The binder, a nanobody, covers a mostly helical surface of a flagellar basal body rod protein N-terminal domain-containing protein from Zooshikella. Two stretches of the target chain form this surface, mixing leucines and other nonpolar residues with polar side chains. Every structure and binding effect described here is computed rather than measured.

Target sequence: MSLLLETSTVSLLNKFLEGTLLEHKLIANNIANVDTQGYKAKTIKTNNNFTALINSLDNSHSSQSAINSIKQWVPEHNIQSDSTASKIELEKELAKLSKNVIHYQAILTAKSKLNNMLTLAIKEGKS

Starting nanobody: QVQLVESGGGLVQPGGSLRLSCAASGSIGRVLLSGWYRQAPGKQRELVAHIFILGVIVYADSVKGRFTISRDNAKNTVYLQMNSLKPEDTAVYYCNEVQAEILSGSGRRLRFYYSWGQGTQVTVSS

Folding the sequences together gives this model.
Amino acid sequence: MSLLLETSTVSLLNKFLEGTLLEHKLIANNIANVDTQGYKAKTIKTNNNFTALINSLDNSHSSQSAINSIKQWVPEHNIQSDSTASKIELEKELAKLSKNVIHYQAILTAKSKLNNMLTLAIKEGKS
Amino acid sequence: QVQLVESGGGLVQPGGSLRLSCAASGSIGRVLLSGWYRQAPGKQRELVAHIFILGVIVYADSVKGRFTISRDNAKNTVYLQMNSLKPEDTAVYYCNEVQAEILSGSGRRLRFYYSWGQGTQVTVSS
Repeated sequence: MSLLLETSTVSLLNKFLEGTLLEHKLIANNIANVDTQGYKAKTIKTNNNFTALINSLDNSHSSQSAINSIKQWVPEHNIQSDSTASKIELEKELAKLSKNVIHYQAILTAKSKLNNMLTLAIKEGKS
Repeated sequence: QVQLVESGGGLVQPGGSLRLSCAASGSIGRVLLSGWYRQAPGKQRELVAHIFILGVIVYADSVKGRFTISRDNAKNTVYLQMNSLKPEDTAVYYCNEVQAEILSGSGRRLRFYYSWGQGTQVTVSS
């Protein structure tokens, strides 16, 4: 795996971490306000578009244009309120929180494994 | 069934420090995460910090670098160390806890329990 590919992979993982962290905060605030009059649940808009962008990278060779598109994605600009639901369903939000926690930890683990592989490659070159 | 009791709030000058404690009694399942939320007058309740069962920590942007969350598992107590306090930090602070239980027989289904404390007032004023 080339050093350039590893650097691009780290940048993508950081962007996913950024989005997952914002999602965590939105879910937490939805839960905190389940009984708040007039509160509308907030989510990150177009998870499908974000997922589709990731899948296009999996199904084709990486390009600088696709990588730049993901790096330019700003999670805070894609927050939306759920105007179609009259009440927040606590059990659904708790399930989303659980999935979000698992996803966040998985991304952190992937970053740690990538860093260990890079460290090992440098160490083997010196020993 | 889980009862959460906050303590450590009070009046403090800007730049000062407080340490909040949240003692949990009773238990249904394993603690998945613990955290602190706050609600200023006329505002909605917002996340301050979460600490997960495996030690991952999440902070609100407004408190990162100033507040530290920690947990003492032996005492079932979560702490919030608040340094460099600002008037904007004035709020009622609530602790919360999410517990998860694996349902027997299914092996892969979880039941969640979500608990709030009664809150402790923090006032930052000169």

Numbering runs sequentially along each chain, without an antibody scheme. Each candidate makes changes to the parent sequence, the best binder so far, and is compared with it.

## Candidate 1

Y59Q+F112V is predicted to reduce affinity. In the parent sequence, Y59 in CDR2 makes a backbone hydrogen bond to target K25, and F112 in CDR3 rests against target L94 and S98. The candidate has no reliable pose, so neither change can be singled out.

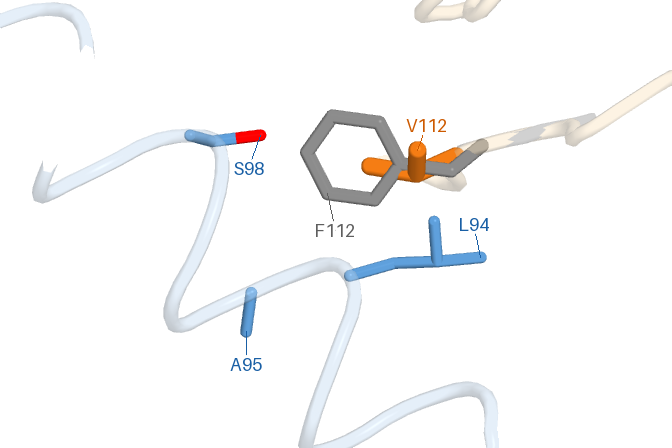
F112V is shown with the old side chain in gray, the new one in orange, and target L94, A95 and S98 in blue. Here and below, any dashes link polar atoms that lie close in one sampled model; the discussion ignores those that don't recur across predictions.

## Candidate 2

L33D+V58D sends predicted binding sharply downward. Binder L33 in CDR1 normally meets target L97, while V58 in CDR2 lies against target L21, H24 and K25. With two aspartates, no dependable pose emerges, plausibly because burying charges where nonpolar side chains fit is costly.

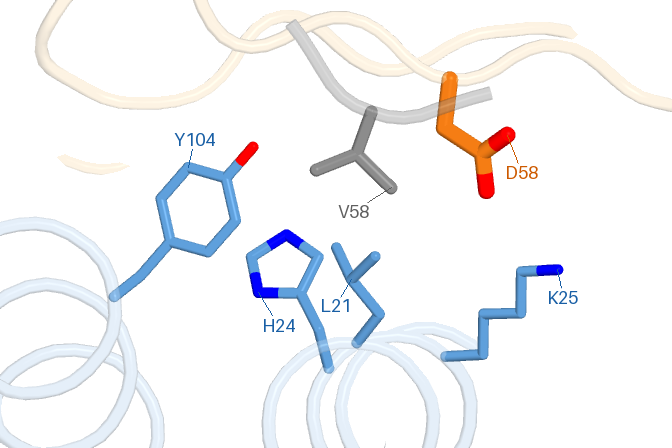
V58D is shown with target L21, H24, K25 and Y104.

## Candidate 3

The predicted consequence of V31P+Y59F is strengthened binding. Binder position 31 has no lasting target contact before or after, and position 59 goes from a backbone hydrogen bond with target K25 to merely grazing it. These contacts do not explain the gain, though proline might stiffen CDR1. Both changes enter the parent sequence.

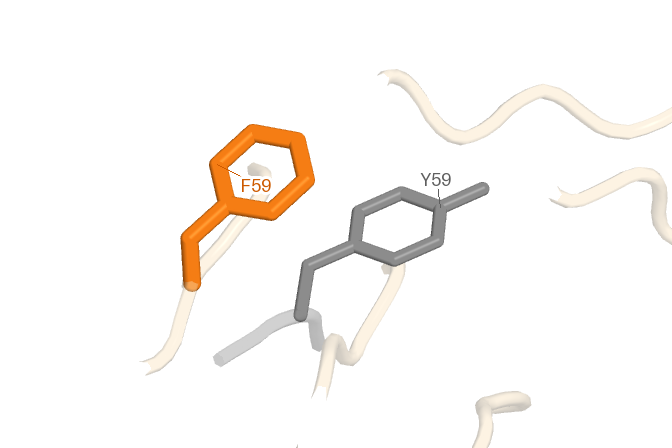
Y59F is shown with no target residue near enough to draw.

## Candidate 4

F112Q is classed as affinity-enhancing in the prediction. The phenylalanine here touches target A95 and S98, whereas glutamine settles against target L94. A flexible side chain may suit this spot by laying its methylene groups on the leucine while its amide stays in water. Q112 is carried forward.

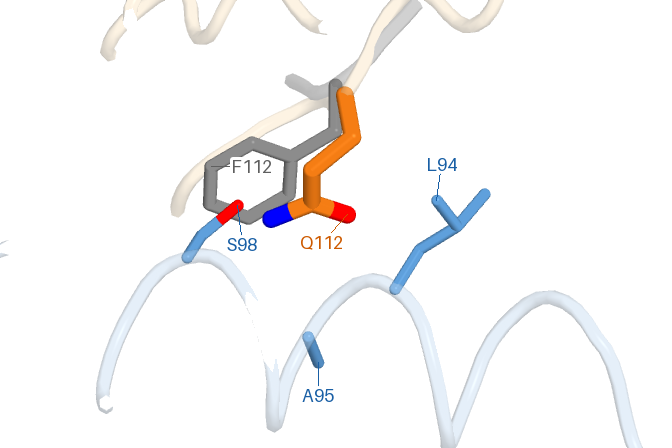
F112Q appears beside target L94, A95 and S98.

## Candidate 5

With Q112F+Y114H, computed binding moves downward. Binder F112 adds target A95 and S98 to the L94 contact, while H114 keeps target I31 and L94 but loses L90. Binder Y37 also gains a hydrogen bond to the backbone of target A28. Undoing the favorable glutamine may contribute to the loss, so the histidine's own effect is unclear.

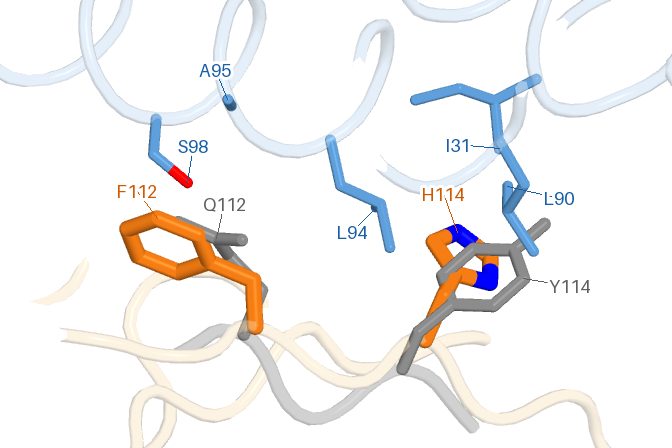
Y114H and Q112F are shown with target I31, L90, L94, A95 and S98.

## Candidate 6

L33F+G107S is expected to weaken binding greatly. F33 still meets target L97, and binder position 107 has no steady contact in either form. However, binder L32 loses target S98 and V101, and binder F52 loses target Q105. The larger ring may wedge these neighbors away from the helix.

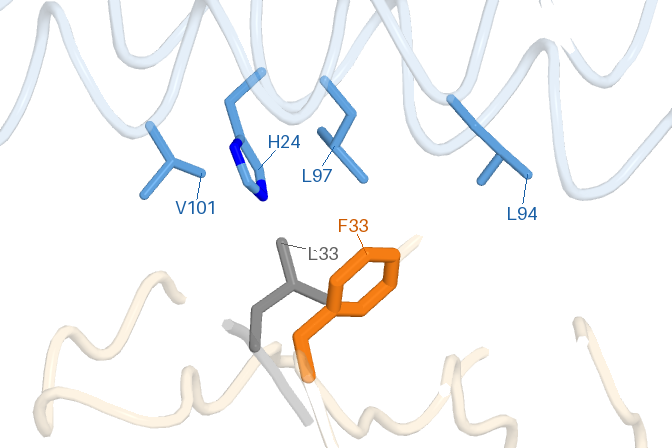
L33F appears among target H24, L94, L97 and V101.

## Candidate 7

L33P is predicted to be strongly affinity-reducing. Where leucine rests on target L97, proline leaves the binder without a trustworthy pose. This single change shows that position 33 is sensitive in its own right. Proline has less reach and no backbone NH, so it may disturb both packing and the local fold.

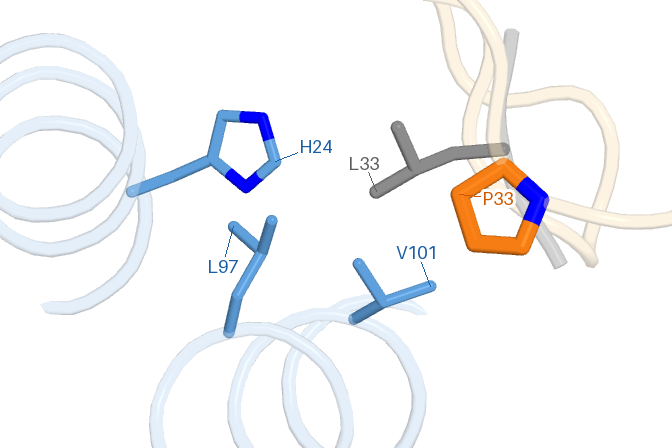
L33P is laid onto the parent's pose, with target H24, L97 and V101.

## Candidate 8

For L32P+V58G, the direction of modelled binding is steeply downward. Binder L32 covers target S98 and V101 in the parent, and V58 touches target L21, H24, K25 and Y104. The candidate cannot be placed with confidence. Glycine removes a side chain and proline constrains CDR1, so either could be responsible.

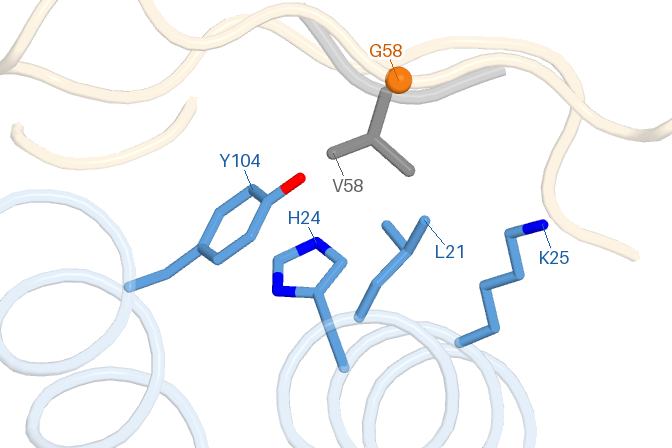
V58G is overlaid on the parent's pose, with target L21, H24, K25 and Y104.

## Candidate 9

The computed consequence of I57T+Q112F is roughly preserved binding. T57 brushes target Y104, where isoleucine has no steady contact, and F112 extends from target L94 to A95 and S98. Binder V98 gains packing against target L94, while binder H50 loses its packing against target H24. These shifts may offset one another, and the parent sequence stays unchanged.

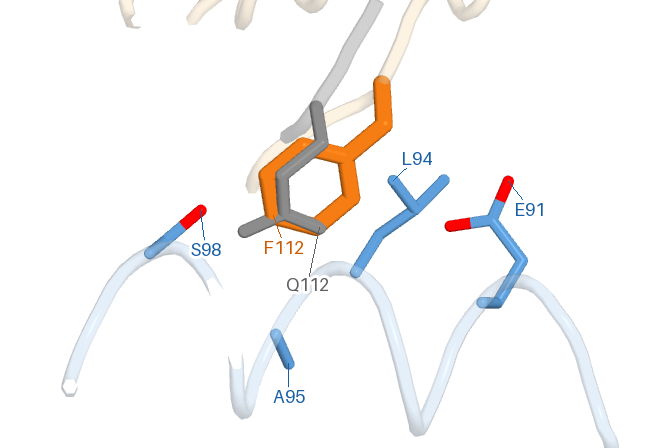
Q112F is shown with target E91, L94, A95 and S98.

## Candidate 10

F59E+Q112I is classed as lowering predicted affinity. E59 makes a backbone hydrogen bond to target K25, which phenylalanine only grazes, and I112 touches target L94 just as glutamine does. The contacts leave this loss unexplained.

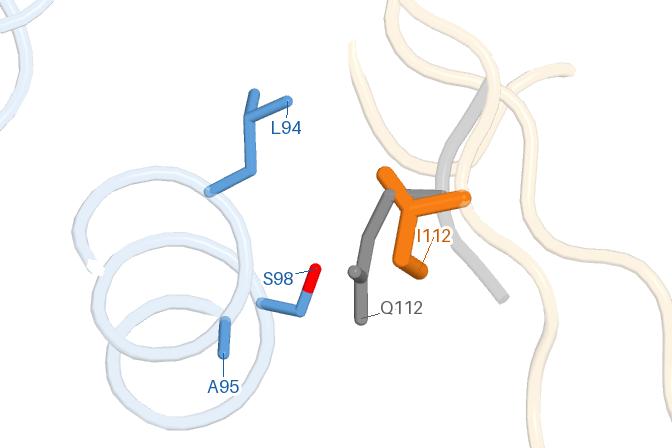
Q112I appears beside target L94, A95 and S98.

## Candidate 11

E101R+Q112F moves predicted binding downward. Binder position 101 has no stable target contact with either charge, and position 112 stays on target L94. Elsewhere, binder L32 leaves target S98 and V101, and binder L54 loses its backbone hydrogen bond to target Q105. The cost may therefore arise away from the changed residues.

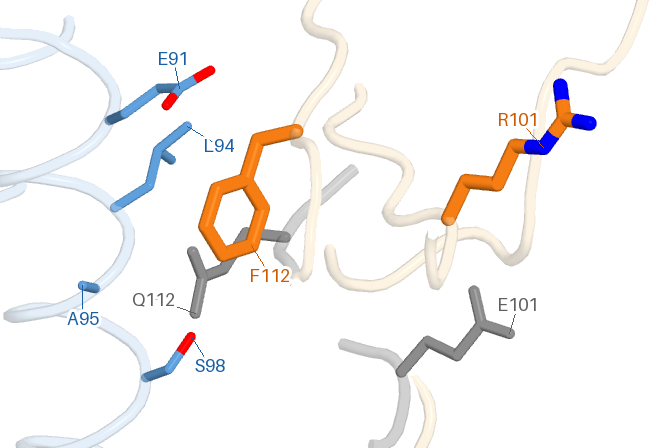
Q112F and E101R are shown with target E91, L94, A95 and S98.

## Candidate 12

L33Y+V98Y results in much weaker computed binding. Y33 retains target L97, and binder position 98 goes from skimming target L94 and L97 to resting on L94. Binder L32 again loses target S98 and V101, and binder F52 loses target Y104. The resemblance to candidate 6 suggests that a ring at position 33 crowds the interface, although Y98 may contribute.

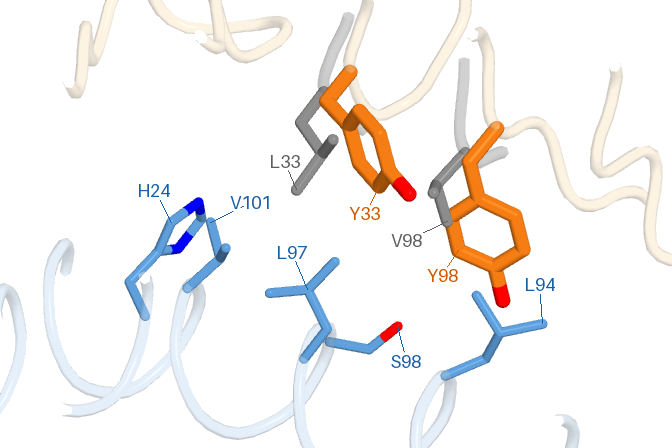
L33Y and V98Y appear with target H24, L94, L97, S98 and V101.

## Candidate 13

L54E is predicted to be affinity-reducing. Leucine in this CDR2 position lies against target Q105 and makes a backbone hydrogen bond to it, whereas glutamate hardly reaches it. Binder L32, F52 and V56 also lose target S98, Q105 and L108, respectively. The carboxylate's preference for water may loosen this end of the interface.

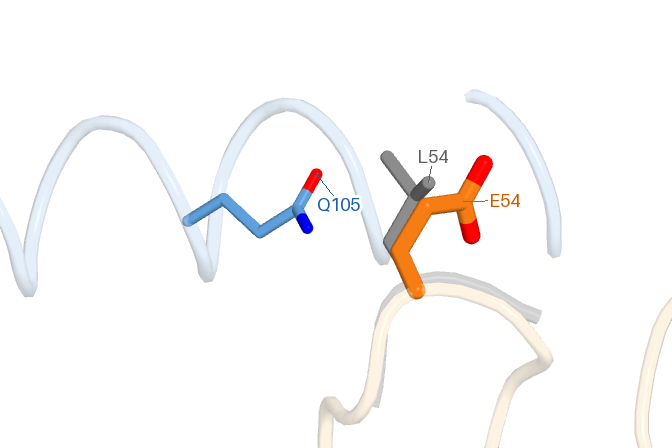
L54E is shown near target Q105, with the old binder laid onto the new pose.

## Candidate 14

With F52L+Y114T, modelled binding moves upward. L52 keeps target V101 and Q105 while giving up H24 and Y104, and T114 keeps target L94 while giving up I31 and L90. Binder V98 gains packing against target L94. Smaller side chains may let the surfaces settle together, though neither change is tested alone. Both join the parent sequence.

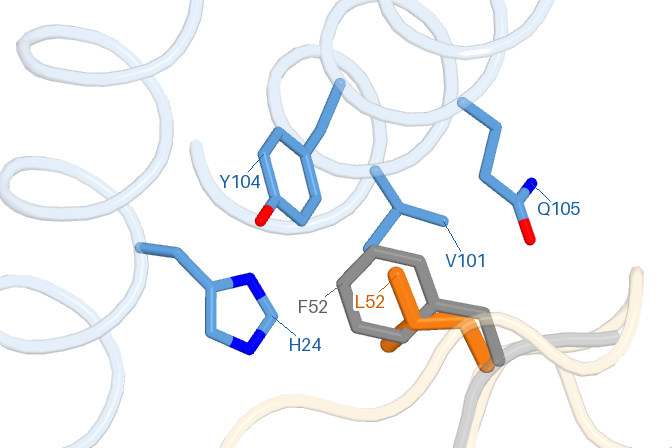
F52L appears among target H24, V101, Y104 and Q105.

## Candidate 15

R111E+T114N is expected to leave binding about the same. N114 stays on target L94. Unlike the arginine, E111 reaches target L90, but it also approaches the like charge of target E91.

Other CDR3 contacts shift: binder I102, L103 and L110 gain target L94, I102 and E91, respectively, while binder V98 loses target L94 and Q112 loses target L94 and S98. The gains and costs appear to cancel, and neither change is kept.

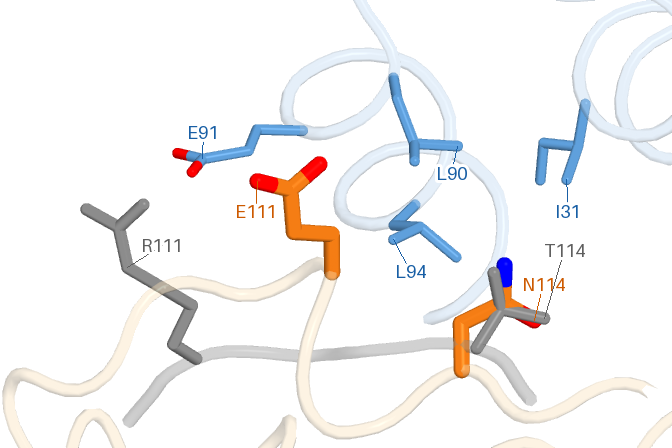
T114N and R111E are shown with target I31, L90, E91 and L94.

## Candidate 16

L32F+V58Y is classed as strongly reducing predicted affinity. The binder adopts a different pose, with F32 adding target L97 to S98 and V101, and position 58 leaving target L21, H24 and K25 for A32. Tyrosine may be too large for the valine's site, but its effect cannot be separated from that of F32.

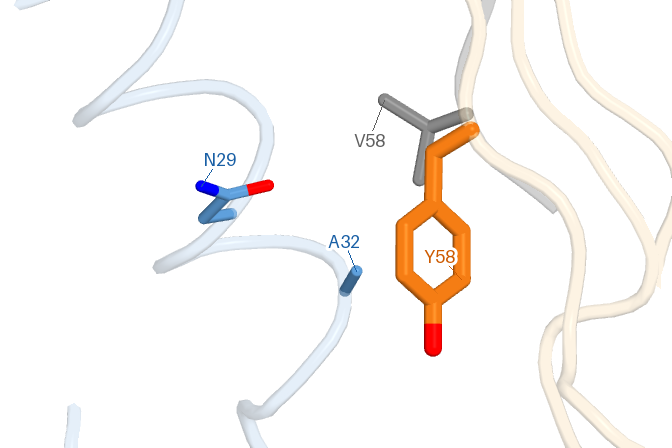
V58Y is shown with target N29 and A32, with the old binder laid onto the new pose.

## Candidate 17

V58N+Q112F sends computed binding far downward. The pose changes again. N58 trades packing against target L21, H24 and K25 for hydrogen bonds to target N29 and the A28 backbone, while position 112 shifts from target L94 and S98 to E91, L94 and A95. Earlier candidates with Q112F fare less badly, which points toward the loss of valine as the larger problem.

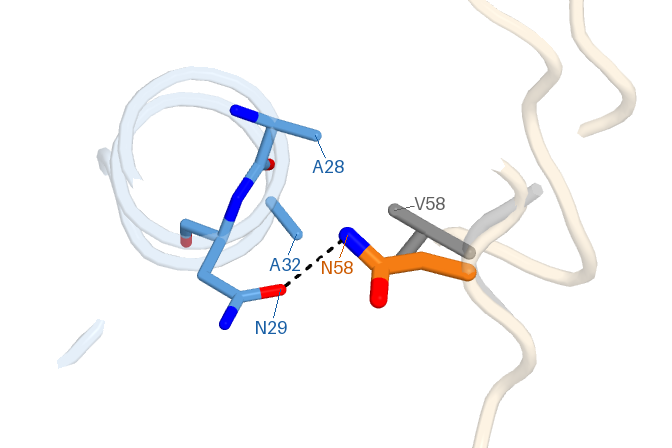
V58N is shown with target A28, N29 and A32, with the old binder overlaid on the new pose.

## The resulting design

The best design is candidate 14, which carries V31P+F52L+Y59F+F112Q+Y114T. It has a confidently modelled interface and is predicted to bind far better than the starting nanobody.

Final sequence: QVQLVESGGGLVQPGGSLRLSCAASGSIGRPLLSGWYRQAPGKQRELVAHILILGVIVFADSVKGRFTISRDNAKNTVYLQMNSLKPEDTAVYYCNEVQAEILSGSGRRLRQYTSWGQGTQVTVSS

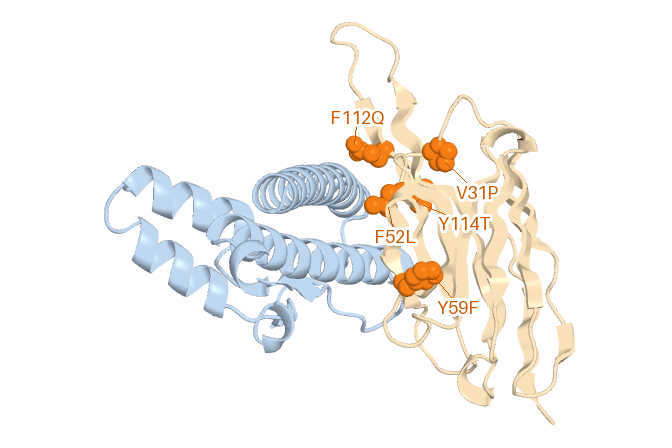
The final complex shows the target in pale blue and the binder in pale orange, with side chains that differ from the start as orange spheres.

## What the predictions favor

The predictions favor medium-sized aliphatic side chains against these helices: binder L33 on target L97, L32 on target S98 and V101, V58 on target L21, H24 and K25, and L54 on target Q105. Single changes support the choices at 33 and 54, while the evidence at 32 and 58 comes from pairs. Beside target L94, the preference is for glutamine at binder position 112, and threonine at 114 is favored in combination with leucine at 52.

Several other binder contacts are present at both start and finish but remain untested. Framework residues Y37, R45, L47 and W116 cover the area around target A28 and A32, binder H50 hydrogen-bonds to target H24, and binder D61 forms a salt bridge with target K25.

The predictions argue against proline at binder position 33 and glutamate at 54. Every candidate with a ring or a charge at 33, or with L32 or V58 replaced, also fares far worse. Added bulk and extra contacts are a poor guide on this surface, where the computed preference is for side chains that fit without displacing their neighbors.